# Side-chain swaps in a minibinder for an AraC/XylS-type protein

The target is an HTH araC/xylS-type domain-containing protein from Bacillales.

Target sequence: MQREVRPMEEKAWAAIVGCDPTYDGKFFYGVVTTGIFCRPSCKSKTPKKEHVRLFHSADEAVAAGFRPCKRCRPDRQARPEEEWIGEAIRFIDAHYTEPLPLRRLAALLHMSPCHLQRTFKRFAGCTPAEYIRKLRLDAAAKLLRTTNRPISDIAGRVGFASAASFSTVFQKQYGMPPSEYRKRHARLSDHTLPHSTPGG

Starting binder sequence: PTIEELIERLEELKKEADSIPEDDVFERIFKIIEDYGDALTDDQADEIYDKISNIEKPSEQVQAAIELAEEYLEAQ

Co-folded model of the target and the binder:
């Protein structure tokens, strides 16, 4: 009689593996080795299947002796994707000059890398790496226009691991190398900005 | 784990890619990269994630991941 996996149990496991927020509030899962229960979209690492129990409600999980995960707060209503995507964007905006690989972002936001990448791309229209790269290059262009810092210093300051990779990516986005960009913009700046703003 | 082992797993997936649901192929690529991620730098892993996110066809996603991994292997 029980030789087939029920569709609901199969979908539940797939949702846990994929960190799928569309199932948040529809079921919960408990990890027997920790005694913690989570929502399907929980940003923590995926548990082993054999350690997972399913619950229809947070009250059911508590009655079974599980405690709510402090990270995904399954005892609260699931958050809309717009709220946590906004959190991701604000974090990137504040930290883009630091090493920020997808795994670090995912860990800080308590998400799987796959879920973060897929959902960020769907909502923002670009990947997290594309967004970070754009911020770094825009900041670099500003420094090229406003300072005489060495190009290798600018690359490191905005978050590139090497000046060579910076120059390649910069040229791809701006259509010219950083040194050429500086020459053209510094000349335009001298021509178009004949005076400074007086302090008083 | 080694980049050669990573490529082997991706080649195995490529053989199945057209018979697997599109969403499952994308997730399997991520899983393979995570399981063999110590063979890659963070920048290399991110390059693969970025590349495959911009490709629609699953067999092409897997192929692009293989090609990048082969480039990284040659650069060692």
């Amino acid at each position: 009689m029980q030789r087939e996996v029920r569709p609901m149990e199969e979908k539940a496991w797939a949702a846990i593996v994929g960190c799928d927020p569309t199932y948040d509030g529809k079921f919960f899962y408990g990890v027997v080795t920790t005694g913690i229960f989570c929502r399907p979209s929980c940003k923590s690492k995926t548990p082993k299947k054999e350690h997972v129990r399913l619950f229809h409600s947070a009250d059911e999980a508590v009655a079974a002796g599980f405690r709510p995960c402090k990270r995904c707060r399954p005892d609260r209503q699931a958050r809309p994707e717009e709220e946590w995507i906004g959190e991701a964007i604000r974090f990137i905006d504040a930290h883009y000059t630091e090493p920020l690989p997808l795994r670090r972002l995912a860990a800080l936001l308590h998400m799987s890398p796959c879920h973060l990448q897929r959902t960020f791309k769907r909502f923002a229209g670009c990947t997290p790496a594309e967004y970070i790269r754009k911020l770094r290059l825009d900041a670099a262009a500003k420094l090229l226009r406003t300072t005489n810092r060495p190009i290798s210093d600018i690359a490191g300051r905005v978050g590139f691991a090497s000046a060579a990779s910076f120059s390649t990516v910069f040229q791809k986005q701006y259509g010219m190398p950083p040194s050429e960009y500086r020459k053209r913009h510094a000349r335009l700046s001298d021509h178009t900005l004949p005076h400074s703003t007086p302090g008083g | 784990p080694t980049i050669e082992e990573l490529i082997e797993r991706l080649e195995e997936l490529k053989k199945e890619a057209d018979s697997i649901p599109e969403d499952d192929v994308f997730e399997r690529i991520f899983k393979i990269i995570e399981d063999y991620g110590d063979a890659l730098t963070d920048d290399q892993a991110d390059e693969i994630y970025d590349k495959i996110s911009n490709i629609e066809k699953p067999s092409e996603q897997v192929q692009a991941a293989i090609e990048l991994a082969e480039e990284y292997l040659e650069a060692q």

All structures and binding effects here come from computation rather than experiment.

## Leucine in place of Asp46

What happens with leucine in place of Asp46, in the binder's third helix?

Prediction: The variant ranks worse than the starting design. Asp46 rests against target Pro101 and hydrogen-bonds to the backbone of target Leu102. Leucine gives up both contacts and touches target Ala129 instead. Its side chain cannot accept a hydrogen bond, which probably explains the loss.

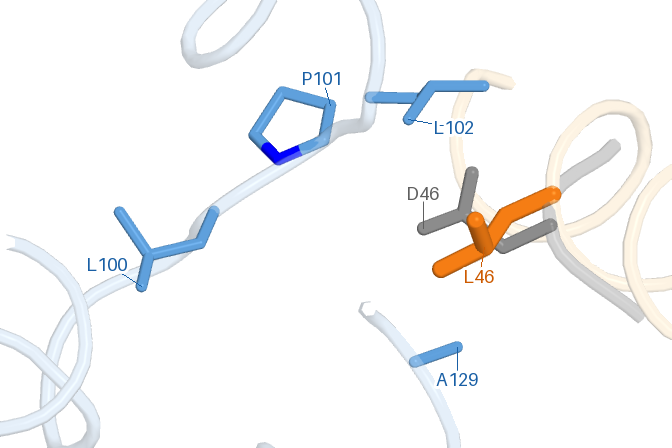
Leucine (orange) in place of binder Asp46 (gray), with target Leu100, Pro101, Leu102 and Ala129 in blue. Each close-up shows one of several predicted models, with close polar atoms joined by dashes; some don't hold up in repeat predictions, and the text doesn't count them.

## Glutamine in place of Glu27, tyrosine in place of Phe30

How does the binder fare with these two swaps in its second helix?

Prediction: The pair is predicted to bind more weakly. Gln27 still touches target Cys114 but lacks glutamate's salt bridge to target Arg118. Tyr30 adds a hydroxyl while keeping phenylalanine's contacts with target Pro113, Cys114 and Gln117. Either swap could be responsible, and neither is kept.

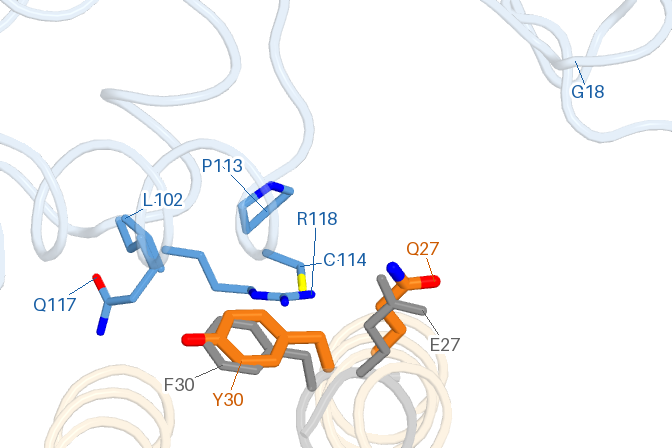
Glutamine and tyrosine in place of binder Glu27 and Phe30, near target Pro113, Cys114, Gln117 and Arg118.

## Glutamate in place of Asp50

What does a longer acid, glutamate in place of Asp50, do in the binder's third helix?

Prediction: The predicted effect is strongly negative. Asp50 hydrogen-bonds to target Thr127 and forms a salt bridge with target Arg133, whereas the variant cannot be placed reliably on the target. The charge is unchanged, so the extra length may be what fits poorly.

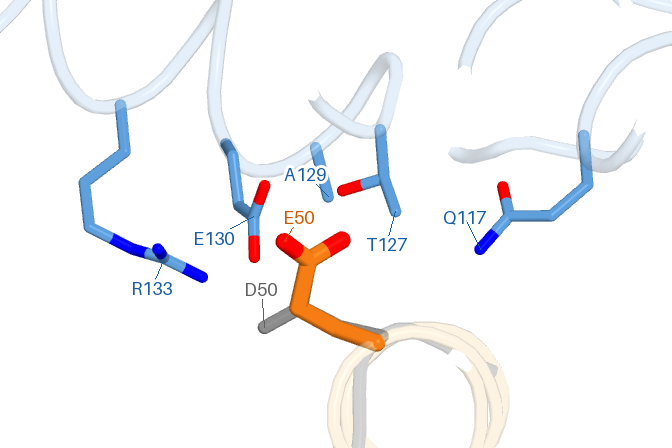
Glutamate in place of binder Asp50, overlaid on the earlier pose beside target Thr127, Glu130 and Arg133.

## Valine in place of Phe30

What follows when small, branched valine replaces the binder's Phe30?

Prediction: This variant ranks far worse. The phenylalanine ring lies against target Pro113, Cys114 and Gln117, and with valine no dependable binding arrangement emerges. Valine is also hydrophobic, but it probably cannot cover the same surface.

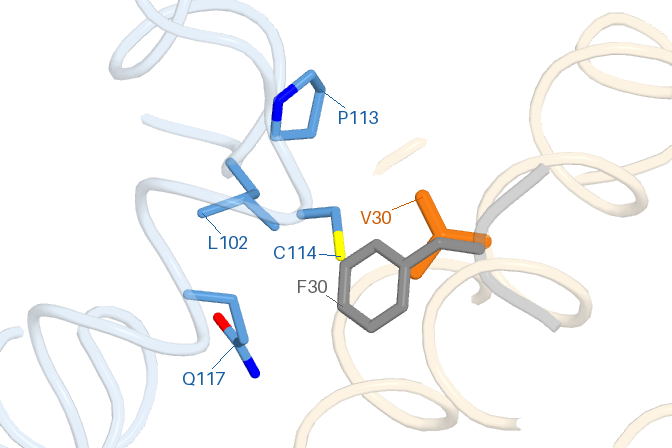
Valine in place of binder Phe30, overlaid on the earlier pose beside target Leu102, Pro113, Cys114 and Gln117.

## Leucine in place of Phe30

How does leucine, one carbon larger than valine, do in place of the binder's Phe30?

Prediction: It is predicted to bind much more weakly than the starting design. The binder's position becomes uncertain, so no new contacts can be assigned. The patch around target Pro113 may need a flat face as well as a greasy one.

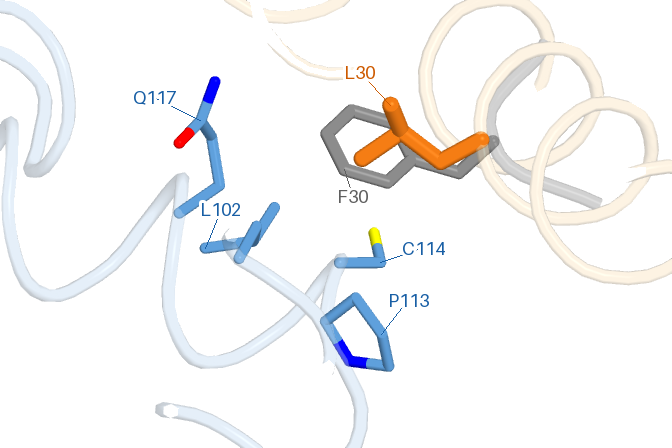
Leucine in place of binder Phe30, with target Leu102, Pro113, Cys114 and Gln117.

## Isoleucine in place of Phe30

What about isoleucine, which branches nearer the backbone, in place of the binder's Phe30?

Prediction: The swap is predicted to destabilize the complex greatly. The ring that met target Pro113, Cys114 and Gln117 is gone, and the modelled docking is unreliable. Moving the branch appears not to make up for it.

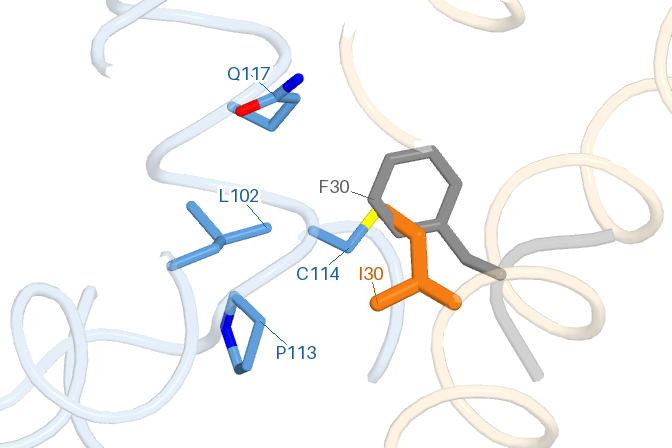
Isoleucine in place of binder Phe30, with target Leu102, Pro113, Cys114 and Gln117.

## Methionine in place of Phe30, serine in place of Asp43

What comes of flexible methionine at binder position 30, together with serine at 43 in the third helix?

Prediction: The pair ranks far worse. Asp43 has no lasting target contact to lose, and the variant has no trustworthy fit to inspect. The other swaps at position 30 make the missing ring the likelier cause, though serine's share cannot be separated.

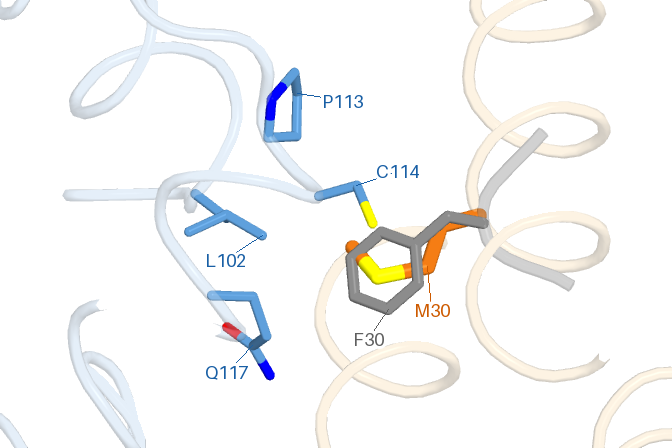
Methionine in place of binder Phe30, with target Leu102, Pro113, Cys114 and Gln117.

## Alanine in place of Phe30

How does helix-friendly alanine fare in place of the binder's Phe30?

Prediction: Binding is predicted to be much weaker. Where the binder sits is again unclear, and a methyl group presumably leaves most of the ring's patch on the target uncovered. The starting sequence remains the working design.

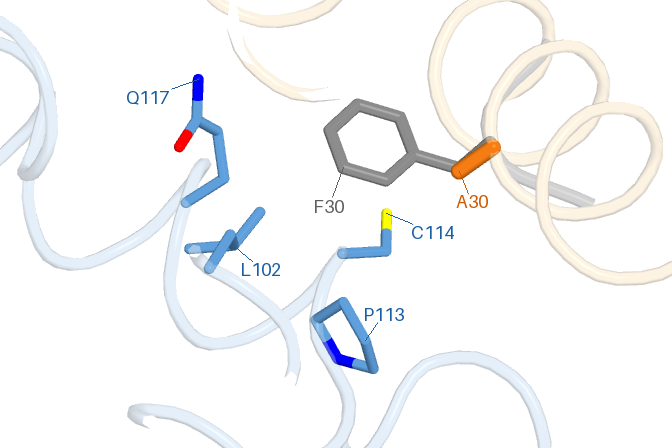
Alanine in place of binder Phe30, overlaid on the earlier pose beside target Leu102, Pro113, Cys114 and Gln117.

## Glutamine in place of Glu27, asparagine in place of Asp50

What happens when the binder's Glu27 and Asp50 both become their matching amides?

Prediction: The variant is predicted to bind more tightly and becomes the working design. Gln27 still touches target Cys114, and Asn50 keeps the hydrogen bond to target Thr127, while the salt bridges to target Arg118 and Arg133 disappear. Amides preserve shape and cost less than charged groups to withdraw from water, which may outweigh those losses. Neither swap can take the credit alone.

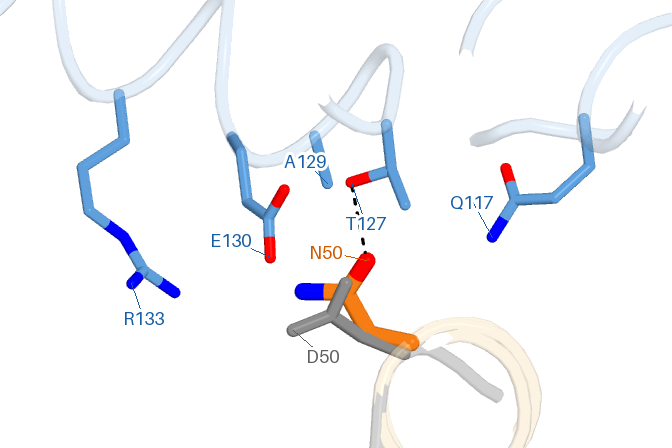
Asparagine in place of binder Asp50, with target Gln117, Thr127, Glu130 and Arg133.

## Aspartate in place of Glu22

What is the effect of a shorter acid, aspartate in place of Glu22, in the binder's second helix?

Prediction: The predicted effect is positive, and Asp22 joins the working design. Neither residue makes lasting contact with the target, so the contacts do not explain the gain.

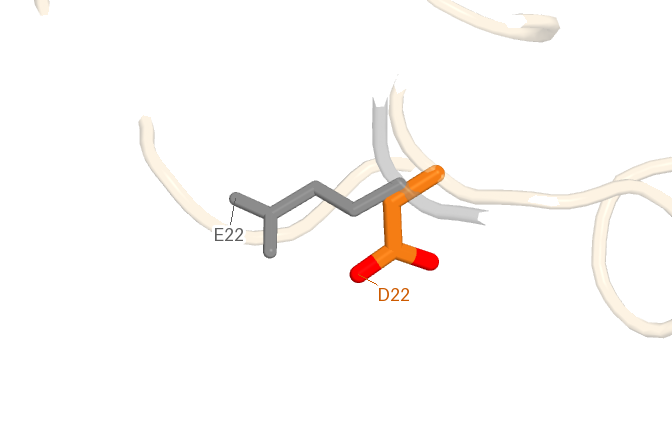
Aspartate in place of binder Glu22, with no target residue near enough to draw.

## Glutamate in place of Gln27, lysine in place of Glu56

What if binder position 27 returns to glutamate while lysine replaces Glu56 in a binder loop?

Prediction: The variant ranks worse than the working design. Glu27 touches target Cys114 as glutamine does, but its earlier salt bridge does not return. Position 56 has no steady target partner either way. An unpaired charge at 27 may be costly, though the loop's charge reversal could also matter.

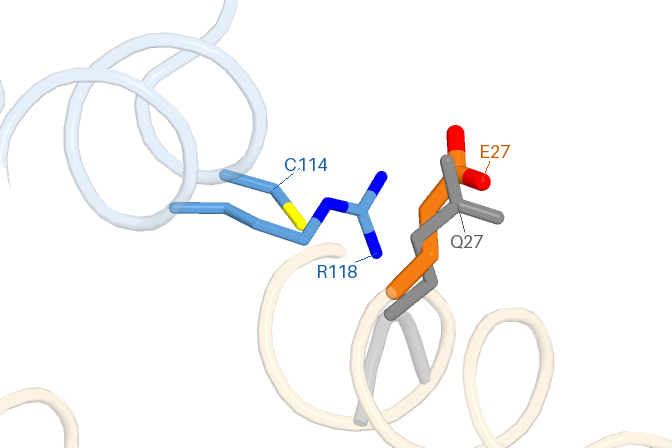
Glutamate in place of binder Gln27, with target Cys114 and Arg118.

## Isoleucine in place of Leu6

How does the binder respond to isoleucine in place of Leu6, in its first helix?

Prediction: The swap is predicted to stabilize the complex and is carried forward. No target contact accounts for this, since neither side chain holds one. An effect on the binder's own packing is possible.

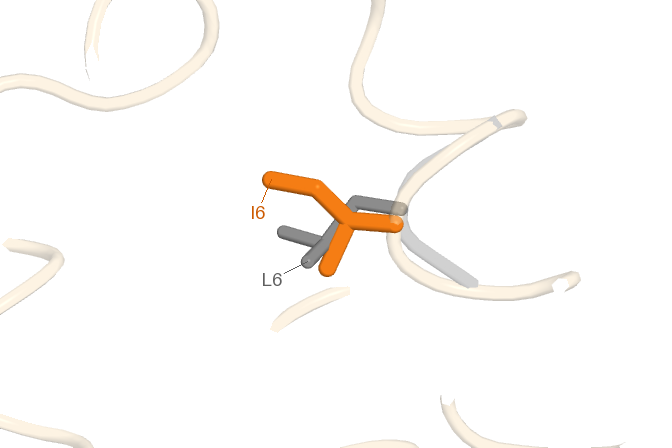
Isoleucine in place of binder Leu6, with the old binder overlaid on the new pose and no target residue near enough to draw.

## Serine in place of Lys31, aspartate in place of Asn50

What results from serine at 31 in the binder's second helix, combined with a return to aspartate at 50?

Prediction: The pair is predicted to bind more weakly and is dropped. Lys31 only grazes target Val17, Cys19 and Thr46, and serine holds no contact. Like Asn50, Asp50 hydrogen-bonds to target Gln117 and Thr127. It also presses against that threonine and regains the salt bridge to target Arg133, but sits near negatively charged target Glu130. Repulsion there may offset the bridge, although the serine swap could contribute.

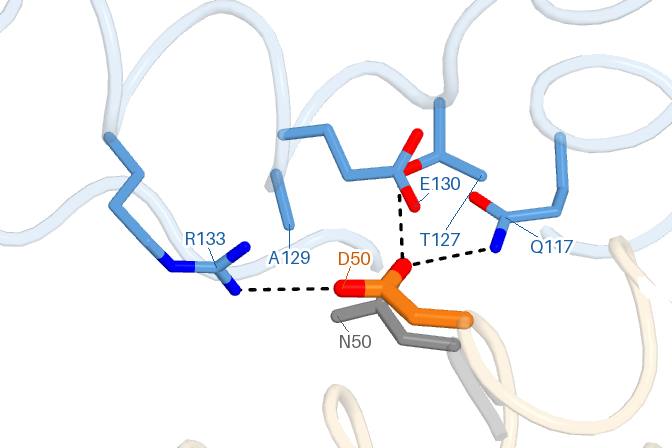
Aspartate in place of binder Asn50, with target Gln117, Thr127, Glu130 and Arg133.

## Leucine in place of Phe30 in the updated binder

How does leucine in place of Phe30 fare now that the working design has changed?

Prediction: It ranks far worse. Here Phe30 nestles against target Leu102 as well as Pro113, Cys114 and Gln117, and leucine leaves the binder without a reliable placement. The preference for a ring seems to hold in both backgrounds.

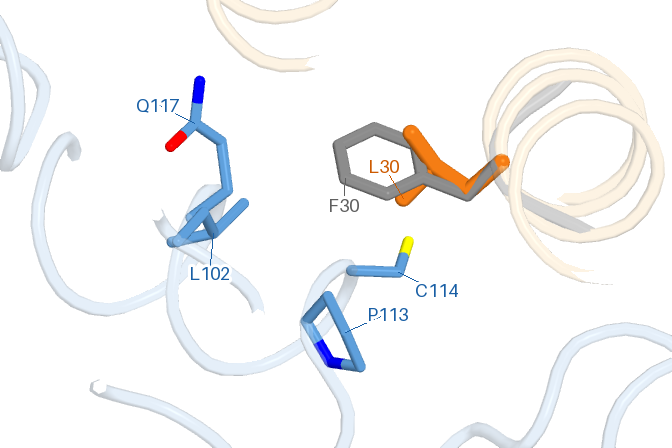
Leucine in place of binder Phe30, overlaid on the earlier pose beside target Leu102, Pro113, Cys114 and Gln117.

## Leucine in place of Asp46 in the updated binder

And what does leucine in place of Asp46 do in this working design?

Prediction: The predicted effect is large and negative. Asp46 still meets target Pro101 and the backbone of target Leu102, while the variant finds no convincing fit. Both leucine variants suggest that this backbone hydrogen bond helps anchor the binder's third helix.

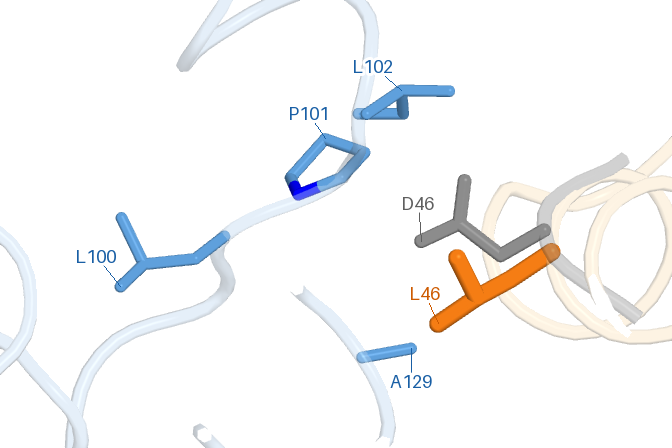
Leucine in place of binder Asp46, with target Leu100, Pro101, Leu102 and Ala129.

## Histidine in place of Phe26

What changes with a different ring, histidine in place of Phe26, in the binder's second helix?

Prediction: The swap is predicted to destabilize the complex and is not kept. Phe26 lies against target Cys114 and Arg118, whereas histidine retains only the arginine contact. Its smaller, more polar ring probably covers this surface less well.

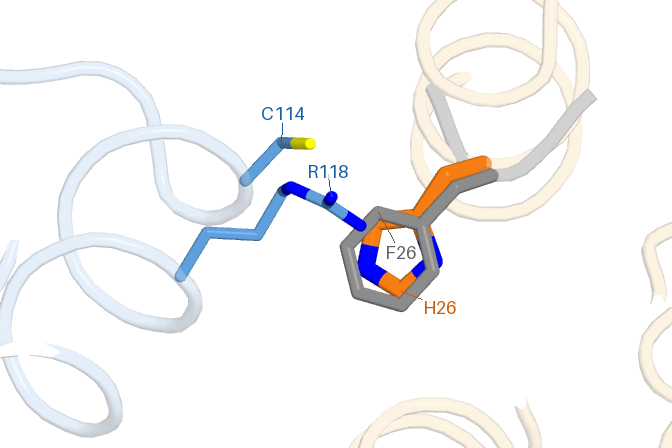
Histidine in place of binder Phe26, with target Cys114 and Arg118.

## What the target wants from a binder

The best design carries Ile6, Asp22, Gln27 and Asn50. It ranks far better than the start, and its interface is predicted with confidence.

Final binder sequence: PTIEEIIERLEELKKEADSIPDDDVFQRIFKIIEDYGDALTDDQADEIYNKISNIEKPSEQVQAAIELAEEYLEAQ

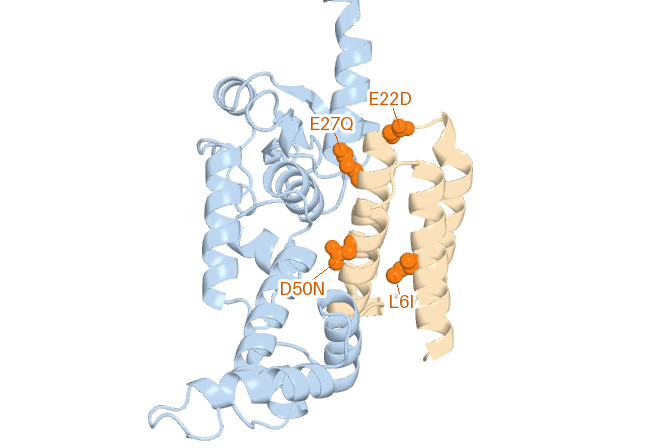
The final complex, with the target pale blue, the binder pale orange and side chains changed from the start as orange spheres.

On the binder's second helix, the predictions favor phenylalanine at 30, against target Leu102, Pro113, Cys114 and Gln117, and at 26, against target Cys114 and Arg118. On the third helix they favor short hydrogen-bonding side chains: Asp46 for the backbone of target Leu102, and Asn50 for target Gln117 and Thr127. Neutral amides at binder positions 27 and 50 are favored as a pair, while Ile6 and Asp22 help without steady target contact.

The modelled interface also has salt bridges from binder Asp23, Glu34 and Asp42 to target Arg118, Lys43 and Arg103, respectively. Binder Tyr49 and Ser53 hydrogen-bond with target Gln117, and binder Asn54 with target Lys121 and Glu130. No variant tests these positions.

The predictions weigh most heavily against a nonaromatic residue at binder position 30, glutamate at 50 and leucine at 46, and they also disfavor histidine at 26. A design with more salt bridges does not necessarily rank better.